# Side-chain edits in a minibinder against a Nocardiopsis ArsR protein

An arginine on a loop, just ahead of a proline and a leucine, marked the site studied on the regulatory protein ArsR from Nocardiopsis sp. JB363. Other arginines lay to one side of it and a largely nonpolar helical surface to the other. No affinities were measured for this work, and every structure and outcome is a computed prediction.

Target sequence: MASPEAESARAALPNAEGVEAVIETARAFADPTRLRISLALKGAGELCVSDLAWICSIRQNLASHHLRRLRAAALVGSRREGTVILYRLRPLAVELLGLLVPEPEDPAQGQG

Starting binder, 91 residues: PDWERRLEEVMARFERRLRRIPPTDVAGFLAAHRRAALEVDRIADEIRAAGGGPEAEREAEEASREAERRFARELRRLRRRLRRRRRRRAA

Predicted structure:
């Protein structure tokens, strides 16, 4: 005999497709370098691969690899400007990162 | 142009999927968003490959920006529903 709490929890579980989507999103952020790349994009808006490599102190090939992983998870988009590709976080990724790494943006708190 | 029709088909499927899931189902939203975003990326890549010049790039970006506006709108709607659900539980 299940409690009301147990019945409610069972009814609230995502289906298998939803679970997989959550897992894929979590895996995309579960790498220190990809998290740093994501945070750099969040702070700057748009950056090319060479900017990201410099910011994160990694080779461009490694930055490109991580960007492909983020793109496959639908967390970044890109556009071409001349010969340069600029990357940006998709709005969903900005929201998720804001929950994981909140911004300490209270100037009154910093003065107090 | 053929990509405009294809983009609308992708976005209509995305929005239809969102109507079939519970209004605060974040996992379902993530699944629908990922499918649609990857399809939009493929459309944009095909536009670039077919044209190869500045006009193709403008079209590809137009397609991507239109999709992003619709994704952002639905994300904002989800956020509002989550906030309302949280308030009801706290009361």
């Amino acid at each position: 005999m299940a409690s009301p709490e147990a019945e409610s929890a069972r009814a609230a579980l995502p289906n298998a497709e939803g679970v997989e989507a959550v897992i894929e999103t979590a895996r995309a952020f579960a790498d220190p370098t990809r998290l740093r790349i994501s945070l750099a994009l969040k702070g700057a808006g748009e950056l090319c691969v060479s900017d990201l490599a410099w910011i994160c102190s990694i080779r461009q090939n490694l930055a490109s690899h991580h960007l492909r992983r983020l793109r496959a998870a639908a967390l970044v988009g890109s556009r071409r400007e001349g010969t340069v590709i600029l990357y940006r976080l998709r709005p969903l990724a900005v929201e998720l990162l804001g929950l994981l790494v909140p911004e300490p943006e209270d100037p009154a708190q910093g003065q107090g | 142009p053929d990509w405009e029709r294809r983009l609308e088909e992708v976005m209509a499927r995305f929005e239809r999927r969102l109507r079939r899931i519970p209004p605060t189902d974040v996992a379902g939203f993530l699944a629908a968003h990922r499918r649609a975003a990857l399809e939009v990326d493929r459309i944009a890549d095909e536009i670039r490959a077919a044209g190869g010049g500045p006009e193709a790039e403008r079209e590809a970006e137009e397609a991507s920006r239109e999709a992003e506006r619709r994704f952002a709108r639905e994300l904002r709607r989800l956020r509002r529903r989550l906030r309302r659900r949280r308030r009801r539980r706290a009361a």

Binder helix 2 ran from the target's Pro14, Val22 and Leu92 toward its Arg71, while helix 3 faced the target's Arg79, Arg80, Arg90 and Glu95. Each step edited the parent sequence, meaning the best binder at that point, and was compared with it.

## Step 1: L30Q/E68Q

Where L30Q/E68Q was made, predicted affinity fell sharply. Leu30 in binder helix 2 had rested against the target's Val22 and Leu92, whereas glutamine only grazed that nonpolar patch. In helix 3, Gln68 gave up the salt bridge to the target's Arg90. Lost hydrophobic packing and lost charge pairing may both have contributed, and the parent sequence was retained.

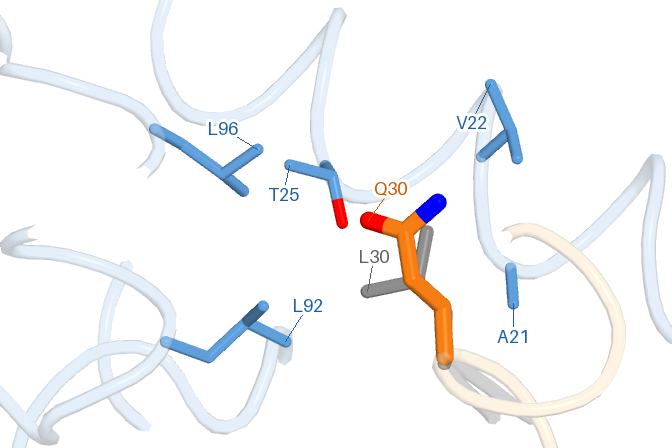
L30Q is shown near target Val22, Leu92 and Leu96, with the old side chain gray, the new one orange and target residues blue. In every panel, a dashed line is a polar contact in that particular model; the text goes by what most predictions agree on, which may be fewer bonds.

## Step 2: E61Q/E68W

The next pair, E61Q/E68W, was predicted to hurt binding. Gln61 stayed against the target's Arg79 and added a hydrogen bond to the backbone of its Arg80. Trp68 spread over target Gly77 and Arg88 through Pro91 but could form no salt bridge. Broader contact apparently did not repay the removal of acids from a basic surface. Neither edit was kept.

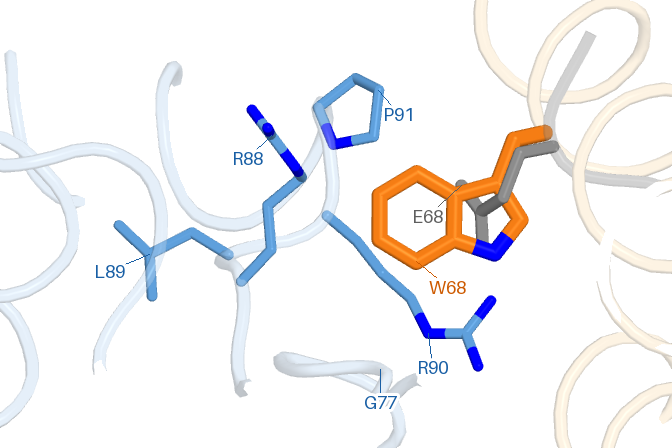
E68W is shown with target Gly77, Arg88, Arg90 and Pro91.

## Step 3: E57L/R79Y

Compared with the parent sequence, the binder carrying E57L/R79Y showed a loss of predicted affinity. Glu57 in helix 3 had lain along the target's Arg80 and hydrogen-bonded to its backbone; leucine scarcely reached it. Tyr79 still touched the target's Glu95, but without arginine's salt bridge. Both edits removed a complementary charge, a plausible cause, and both were discarded.

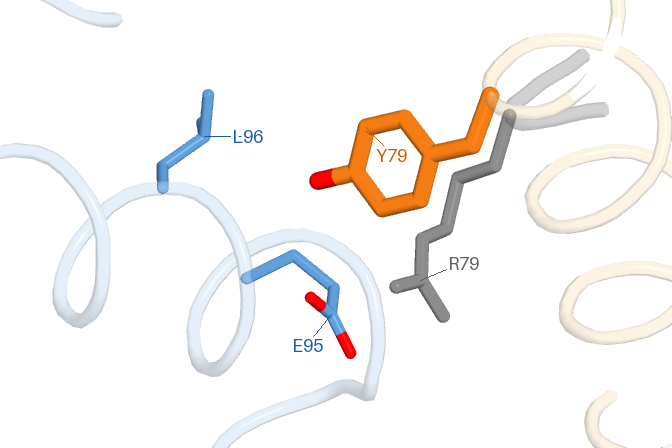
R79Y is shown beside target Glu95 and Leu96.

## Step 4: R35N/E57Y/R79D

In the computed comparison, R35N/E57Y/R79D weakened binding. Asn35 in helix 2 replaced a salt bridge to the target's Glu17 with a hydrogen bond, and Tyr57 leaned on target Arg80 without bonding to its backbone. Asp79 lost hold of the target's Glu95, as expected of one acid facing another. The separate effects were unresolved, and the parent sequence stood.

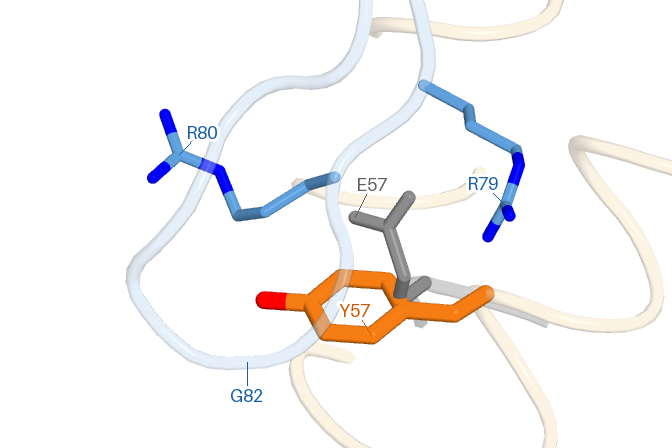
E57Y is shown with target Arg79, Arg80 and Gly82.

## Step 5: E57I/E61D/E68K

In terms of predicted binding, E57I/E61D/E68K was a setback. Ile57 retained contact with the target's Arg80 but not the hydrogen bond, and Asp61 remained against target Arg79. Lys68 exchanged the salt bridge with target Arg90 for a position near the like-charged Arg88. Repulsion there was a reasonable but unisolated explanation. The edits were dropped.

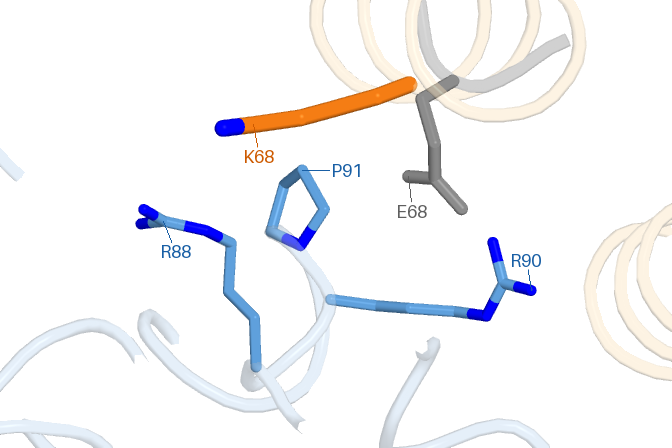
E68K is shown with target Arg88, Arg90 and Pro91.

## Step 6: L38T/D45L/E57Q

With L38T/D45L/E57Q in place, modelled affinity declined. On helix 2, the smaller Thr38 lost leucine's contact with the target's Ala72, and Leu45 could not maintain aspartate's salt bridge to target Arg71. Gln57 only brushed the target's Arg80 and Gly82. Each edit loosened a different attachment, so none could be singled out, and none was retained.

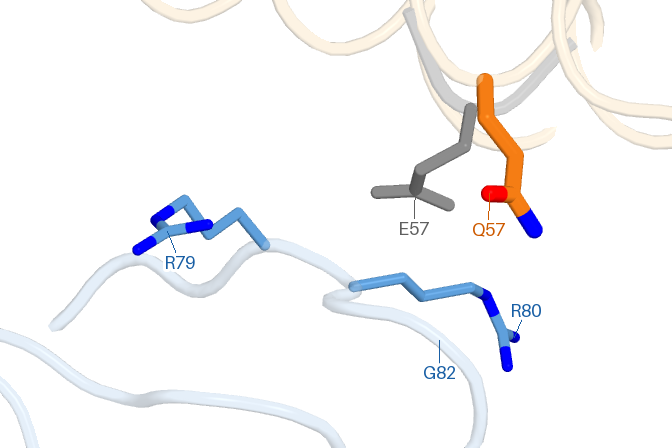
E57Q is shown near target Arg79, Arg80 and Gly82.

## Step 7: R65G/L75I

The helix 3 pair R65G/L75I was predicted to impair binding. Position 65 had no persistent target contact before or after, while Ile75 preserved leucine's contacts with target Pro91 and Leu92 and also reached Glu95. The contacts did not explain the loss, although glycine and isoleucine generally favor helices less than the residues they replaced. The parent sequence was unchanged.

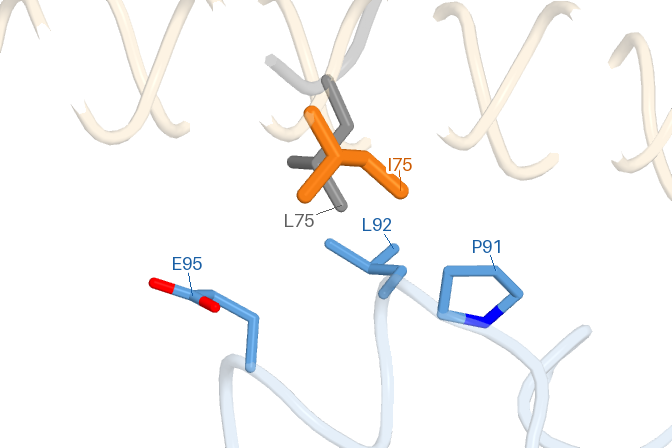
L75I is shown with target Pro91, Leu92 and Glu95.

## Step 8: A27L/H33K/F71D

Relative to the parent sequence, A27L/H33K/F71D brought a large loss of predicted affinity. No reliable binding arrangement emerged, leaving the new contacts unknown. In the parent, Ala27 had sat against target Pro14 and Gly18, His33 had touched target Leu92, and Phe71 had skimmed target Arg90. Crowding at 27 or new charges in nonpolar surroundings could have been responsible. All were discarded.

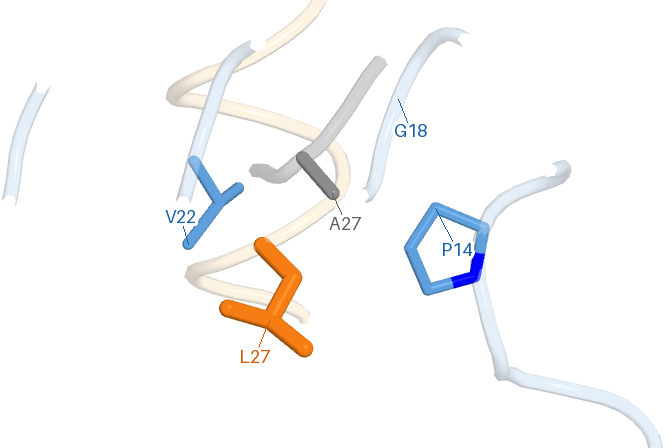
A27L is shown with target Pro14, Gly18 and Val22.

## Step 9: R34A/E57R

The calculations indicated that R34A/E57R weakened binding. Arg34 in helix 2 had hydrogen-bonded to the backbone of target Ala72 and lain against Ala74; alanine kept only a faint contact with the latter. Arg57 still met the target's Arg80, but brought positive charge to an already basic region. Either change could have been costly, and neither was adopted.

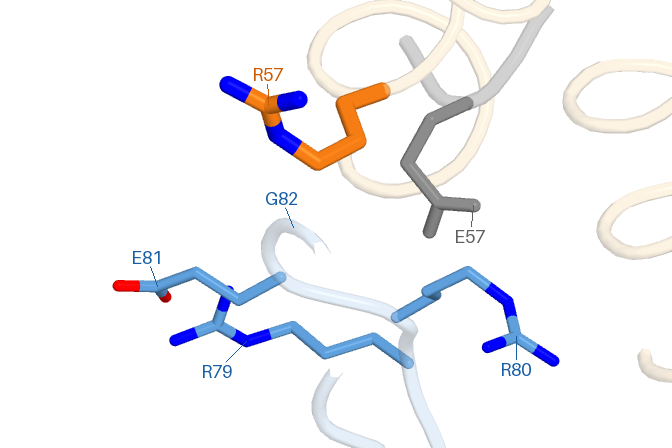
E57R is shown with target Arg79, Arg80, Glu81 and Gly82.

## Step 10: L30Q/E61L

For predicted binding, L30Q/E61L was a move backward. This time Gln30 hydrogen-bonded to the target's Thr25, but again lacked leucine's close fit against Val22 and Leu92. Leu61 stayed beside target Arg79 with no charge to complement it. Together with step 1, this suggested that the patch suited a hydrophobic residue, although L30Q was never tested alone. The parent sequence remained.

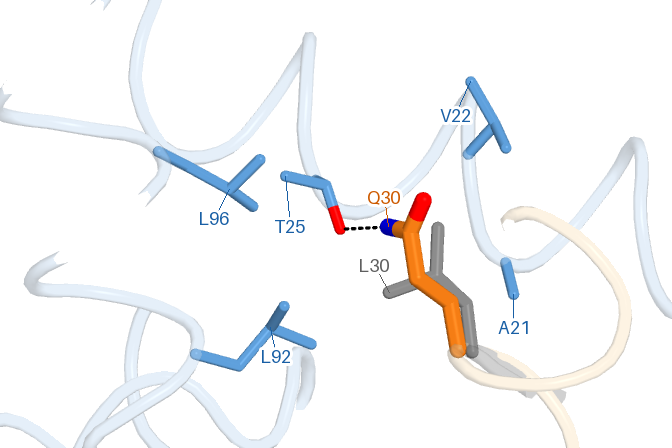
L30Q is shown with target Ala21, Val22, Thr25, Leu92 and Leu96.

## Step 11: F29Y/A72Y

Where F29Y/A72Y was introduced, predicted affinity was essentially preserved. Tyr29 reached the target's Leu92, which phenylalanine had not steadily contacted, and Tyr72 settled against target Pro91, which alanine had only grazed. Binder Glu61 also gained a salt bridge to target Arg79. The added contacts brought no evident net benefit, and the edits were not carried forward.

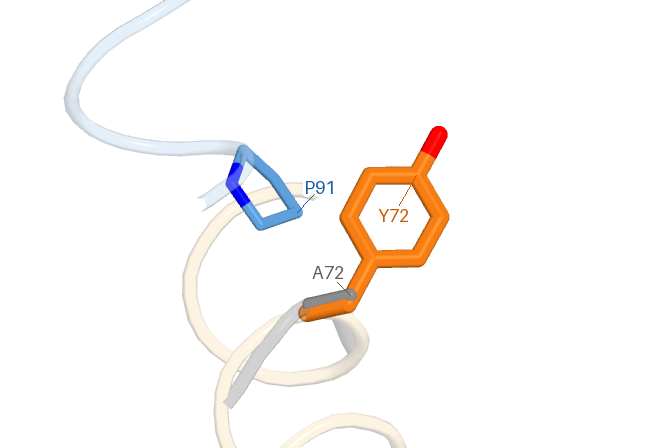
A72Y is shown beside target Pro91.

## Step 12: H33V/R79H

The combination H33V/R79H was predicted to harm binding severely, and the complex could not be modelled dependably. Valine replaced the histidine that had touched target Leu92, while a shorter, mostly neutral histidine replaced the arginine paired with target Glu95. Position 33 had also changed in step 8, hinting at sensitivity there without establishing it. Both edits were set aside.

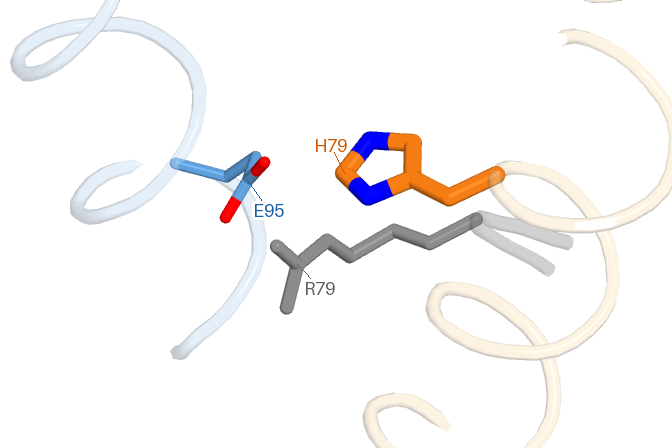
R79H is shown with target Glu95.

## Step 13: R34W/R65D/L75D

Against the parent sequence, the binder carrying R34W/R65D/L75D lost predicted affinity. It also shifted on the target. Trp34 left the target's Ala72 and Ala74 for Glu20, Ala21 and Glu24, while Asp65 and Asp75 formed salt bridges with target Arg80 and Arg90, respectively. Helix 2 lost its links from His33, Leu38 and Asp41 to target Leu92, Ala72 and Arg71, in that order. The new charge pairs apparently did not offset the displacement, and the edits were dropped.

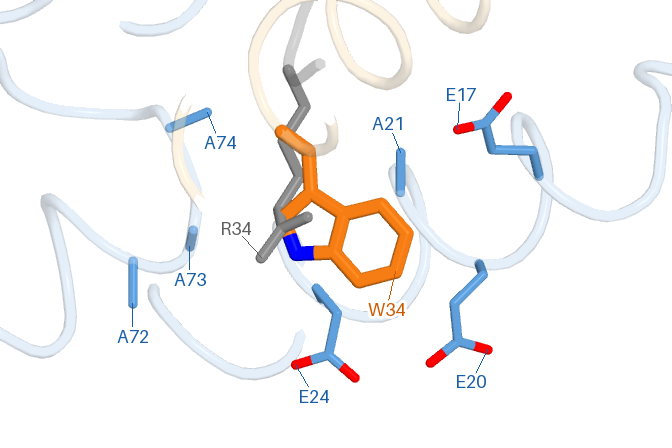
R34W is shown with target Glu20, Ala21, Glu24, Ala72 and Ala74.

## Step 14: A31E/A37W/D41L

In the computed comparison, A31E/A37W/D41L weakened binding greatly, and no trustworthy placement was found. Ala31 had touched the target's Glu17, so glutamate risked repulsion. Tryptophan added bulk where Ala37 had lain near target Ala74 and Arg90, and leucine removed the acid through which Asp41 had bridged target Arg71 and Arg90. Any of these could have mattered, and the parent sequence stood.

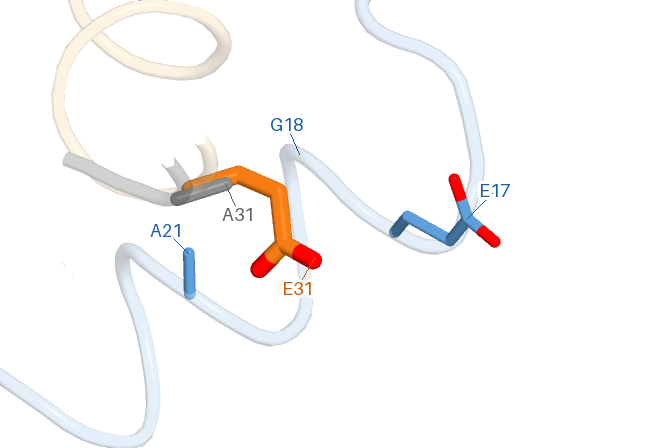
A31E is shown with target Glu17, Gly18 and Ala21.

## Step 15: R35S/R79K

In terms of predicted binding, R35S/R79K was an improvement. Ser35 relinquished the salt bridge to the target's Glu17, which therefore appeared dispensable. Lys79 kept both close contact and a salt bridge with target Glu95, preserving the charge that tyrosine, aspartate and histidine had not supplied. The contacts did not account for the gain itself. This variant became the parent sequence.

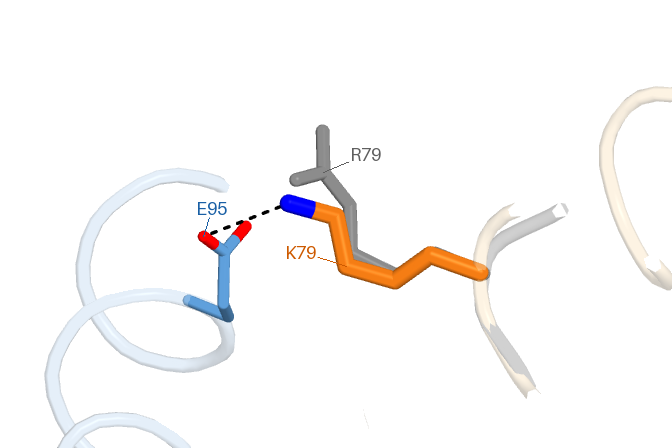
R79K is shown with target Glu95.

## Step 16: E57D/E68D

With E57D/E68D in place, predicted affinity rose. Asp57 stayed against the target's Arg80 but lost the backbone hydrogen bond, suggesting that charge mattered more than that bond. Asp68 formed salt bridges to target Arg88 as well as Arg90 and touched Pro91, while binder Leu75 lost contact with that proline. The shorter acids may have fitted the arginine cluster better, though their contributions were not separated. Both were carried forward.

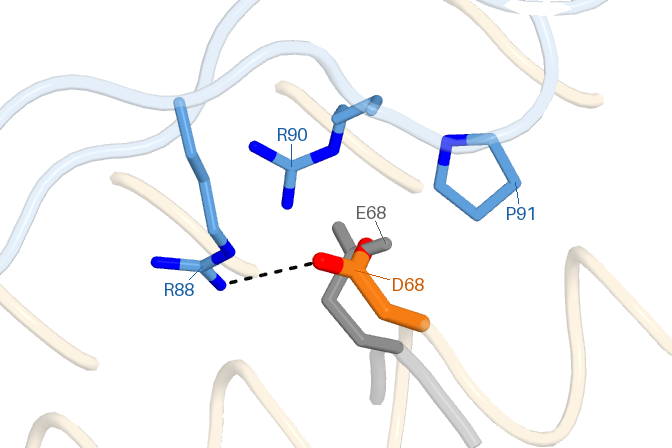
E68D is shown with target Arg88, Arg90 and Pro91.

## Step 17: L30F/A56S/E61D

The set L30F/A56S/E61D was predicted to help binding. Phe30 extended leucine's coverage of target Val22 and Leu92 to Ala21, Thr25 and Leu96, consistent with a larger hydrophobic group filling the patch. Position 56 remained out of contact. Asp61 stayed against target Arg79 but moved its salt bridge from there to Arg88. E61D had also appeared in the weaker variant of step 5, so its own value was uncertain. All three edits entered the parent sequence.

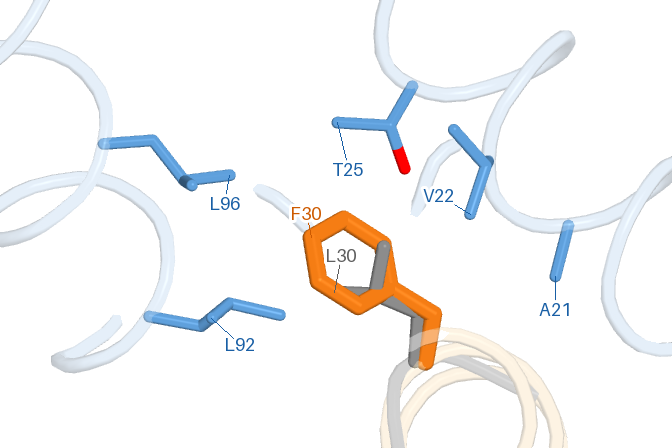
L30F is shown with target Ala21, Val22, Thr25, Leu92 and Leu96.

## Step 18: R17N/A31S/S64H

Compared with the parent sequence, R17N/A31S/S64H produced a large drop in predicted affinity. Asn17 in binder helix 1 lost arginine's salt bridge to the target's Glu17, which Ser31 touched more loosely than alanine had. His64 gained a hydrogen bond to target Arg90, where serine had only skimmed Ser78 and Arg88. However, the salt bridges from binder Asp61 to target Arg88 and binder Arg65 to target Glu46 disappeared. These combined losses probably outweighed the new bond, and the edits were discarded.

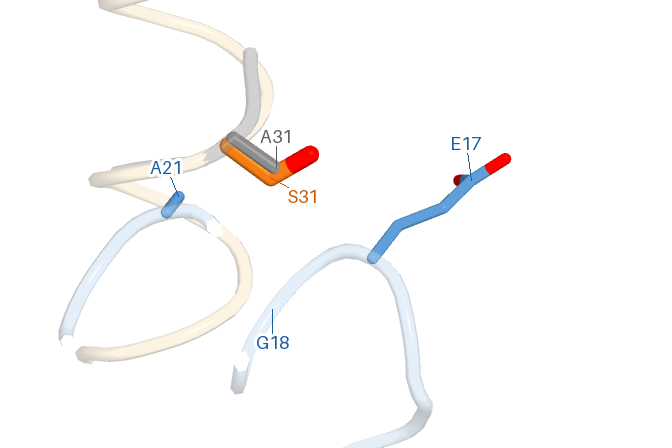
A31S is shown with target Glu17, Gly18 and Ala21.

## Final design and preferences of the target

The best design came from step 17 and carried L30F/R35S/A56S/E57D/E61D/E68D/R79K. It was predicted to bind far better than the starting binder, with a confidently modelled interface.

Final sequence: PDWERRLEEVMARFERRLRRIPPTDVAGFFAAHRSAALEVDRIADEIRAAGGGPESDREADEASREADRRFARELRRLKRRLRRRRRRRAA

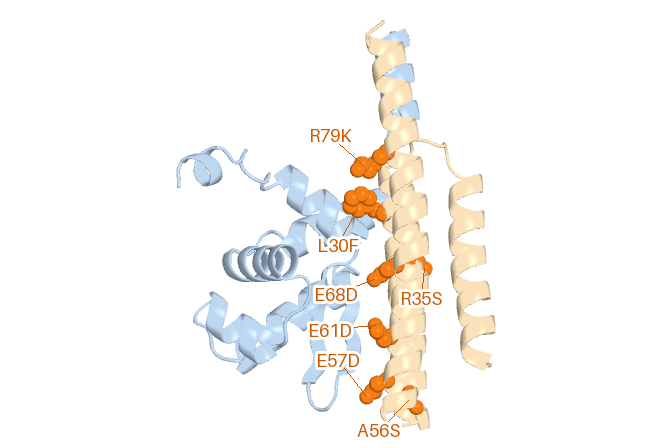
The final complex is shown with the target pale blue, the binder pale orange and side chains that differ from the start as orange spheres.

Because edits were always combined, the preferences at single positions remained inferences. On binder helix 2, the predictions favored a large hydrophobic residue at 30, with phenylalanine covering the target's Val22, Leu92 and Leu96, flanked by small alanines at 27 and 31. They also favored retaining His33 against target Leu92, Arg34 at target Glu24 and the Ala72 backbone, and Leu38 against target Ala72.

Along the target's basic surface, the predictions favored acids: binder Asp41 and Asp45 at target Arg90 and Arg71, and aspartates at 57, 61 and 68 facing target Arg80, Arg88 and Arg90. Positive charge was favored at binder positions 17 and 79, opposite target Glu17 and Glu95, with Leu75 retained beside target Leu92.

The changes to avoid, according to these predictions, were glutamine at binder position 30, neutral or basic replacements for the interface acids, loss of positive charge at 79, and added bulk at the closely set helix 2 alanines. Extra contact alone did not reliably improve predicted binding; side chains that matched the local charge and shape were the better guide.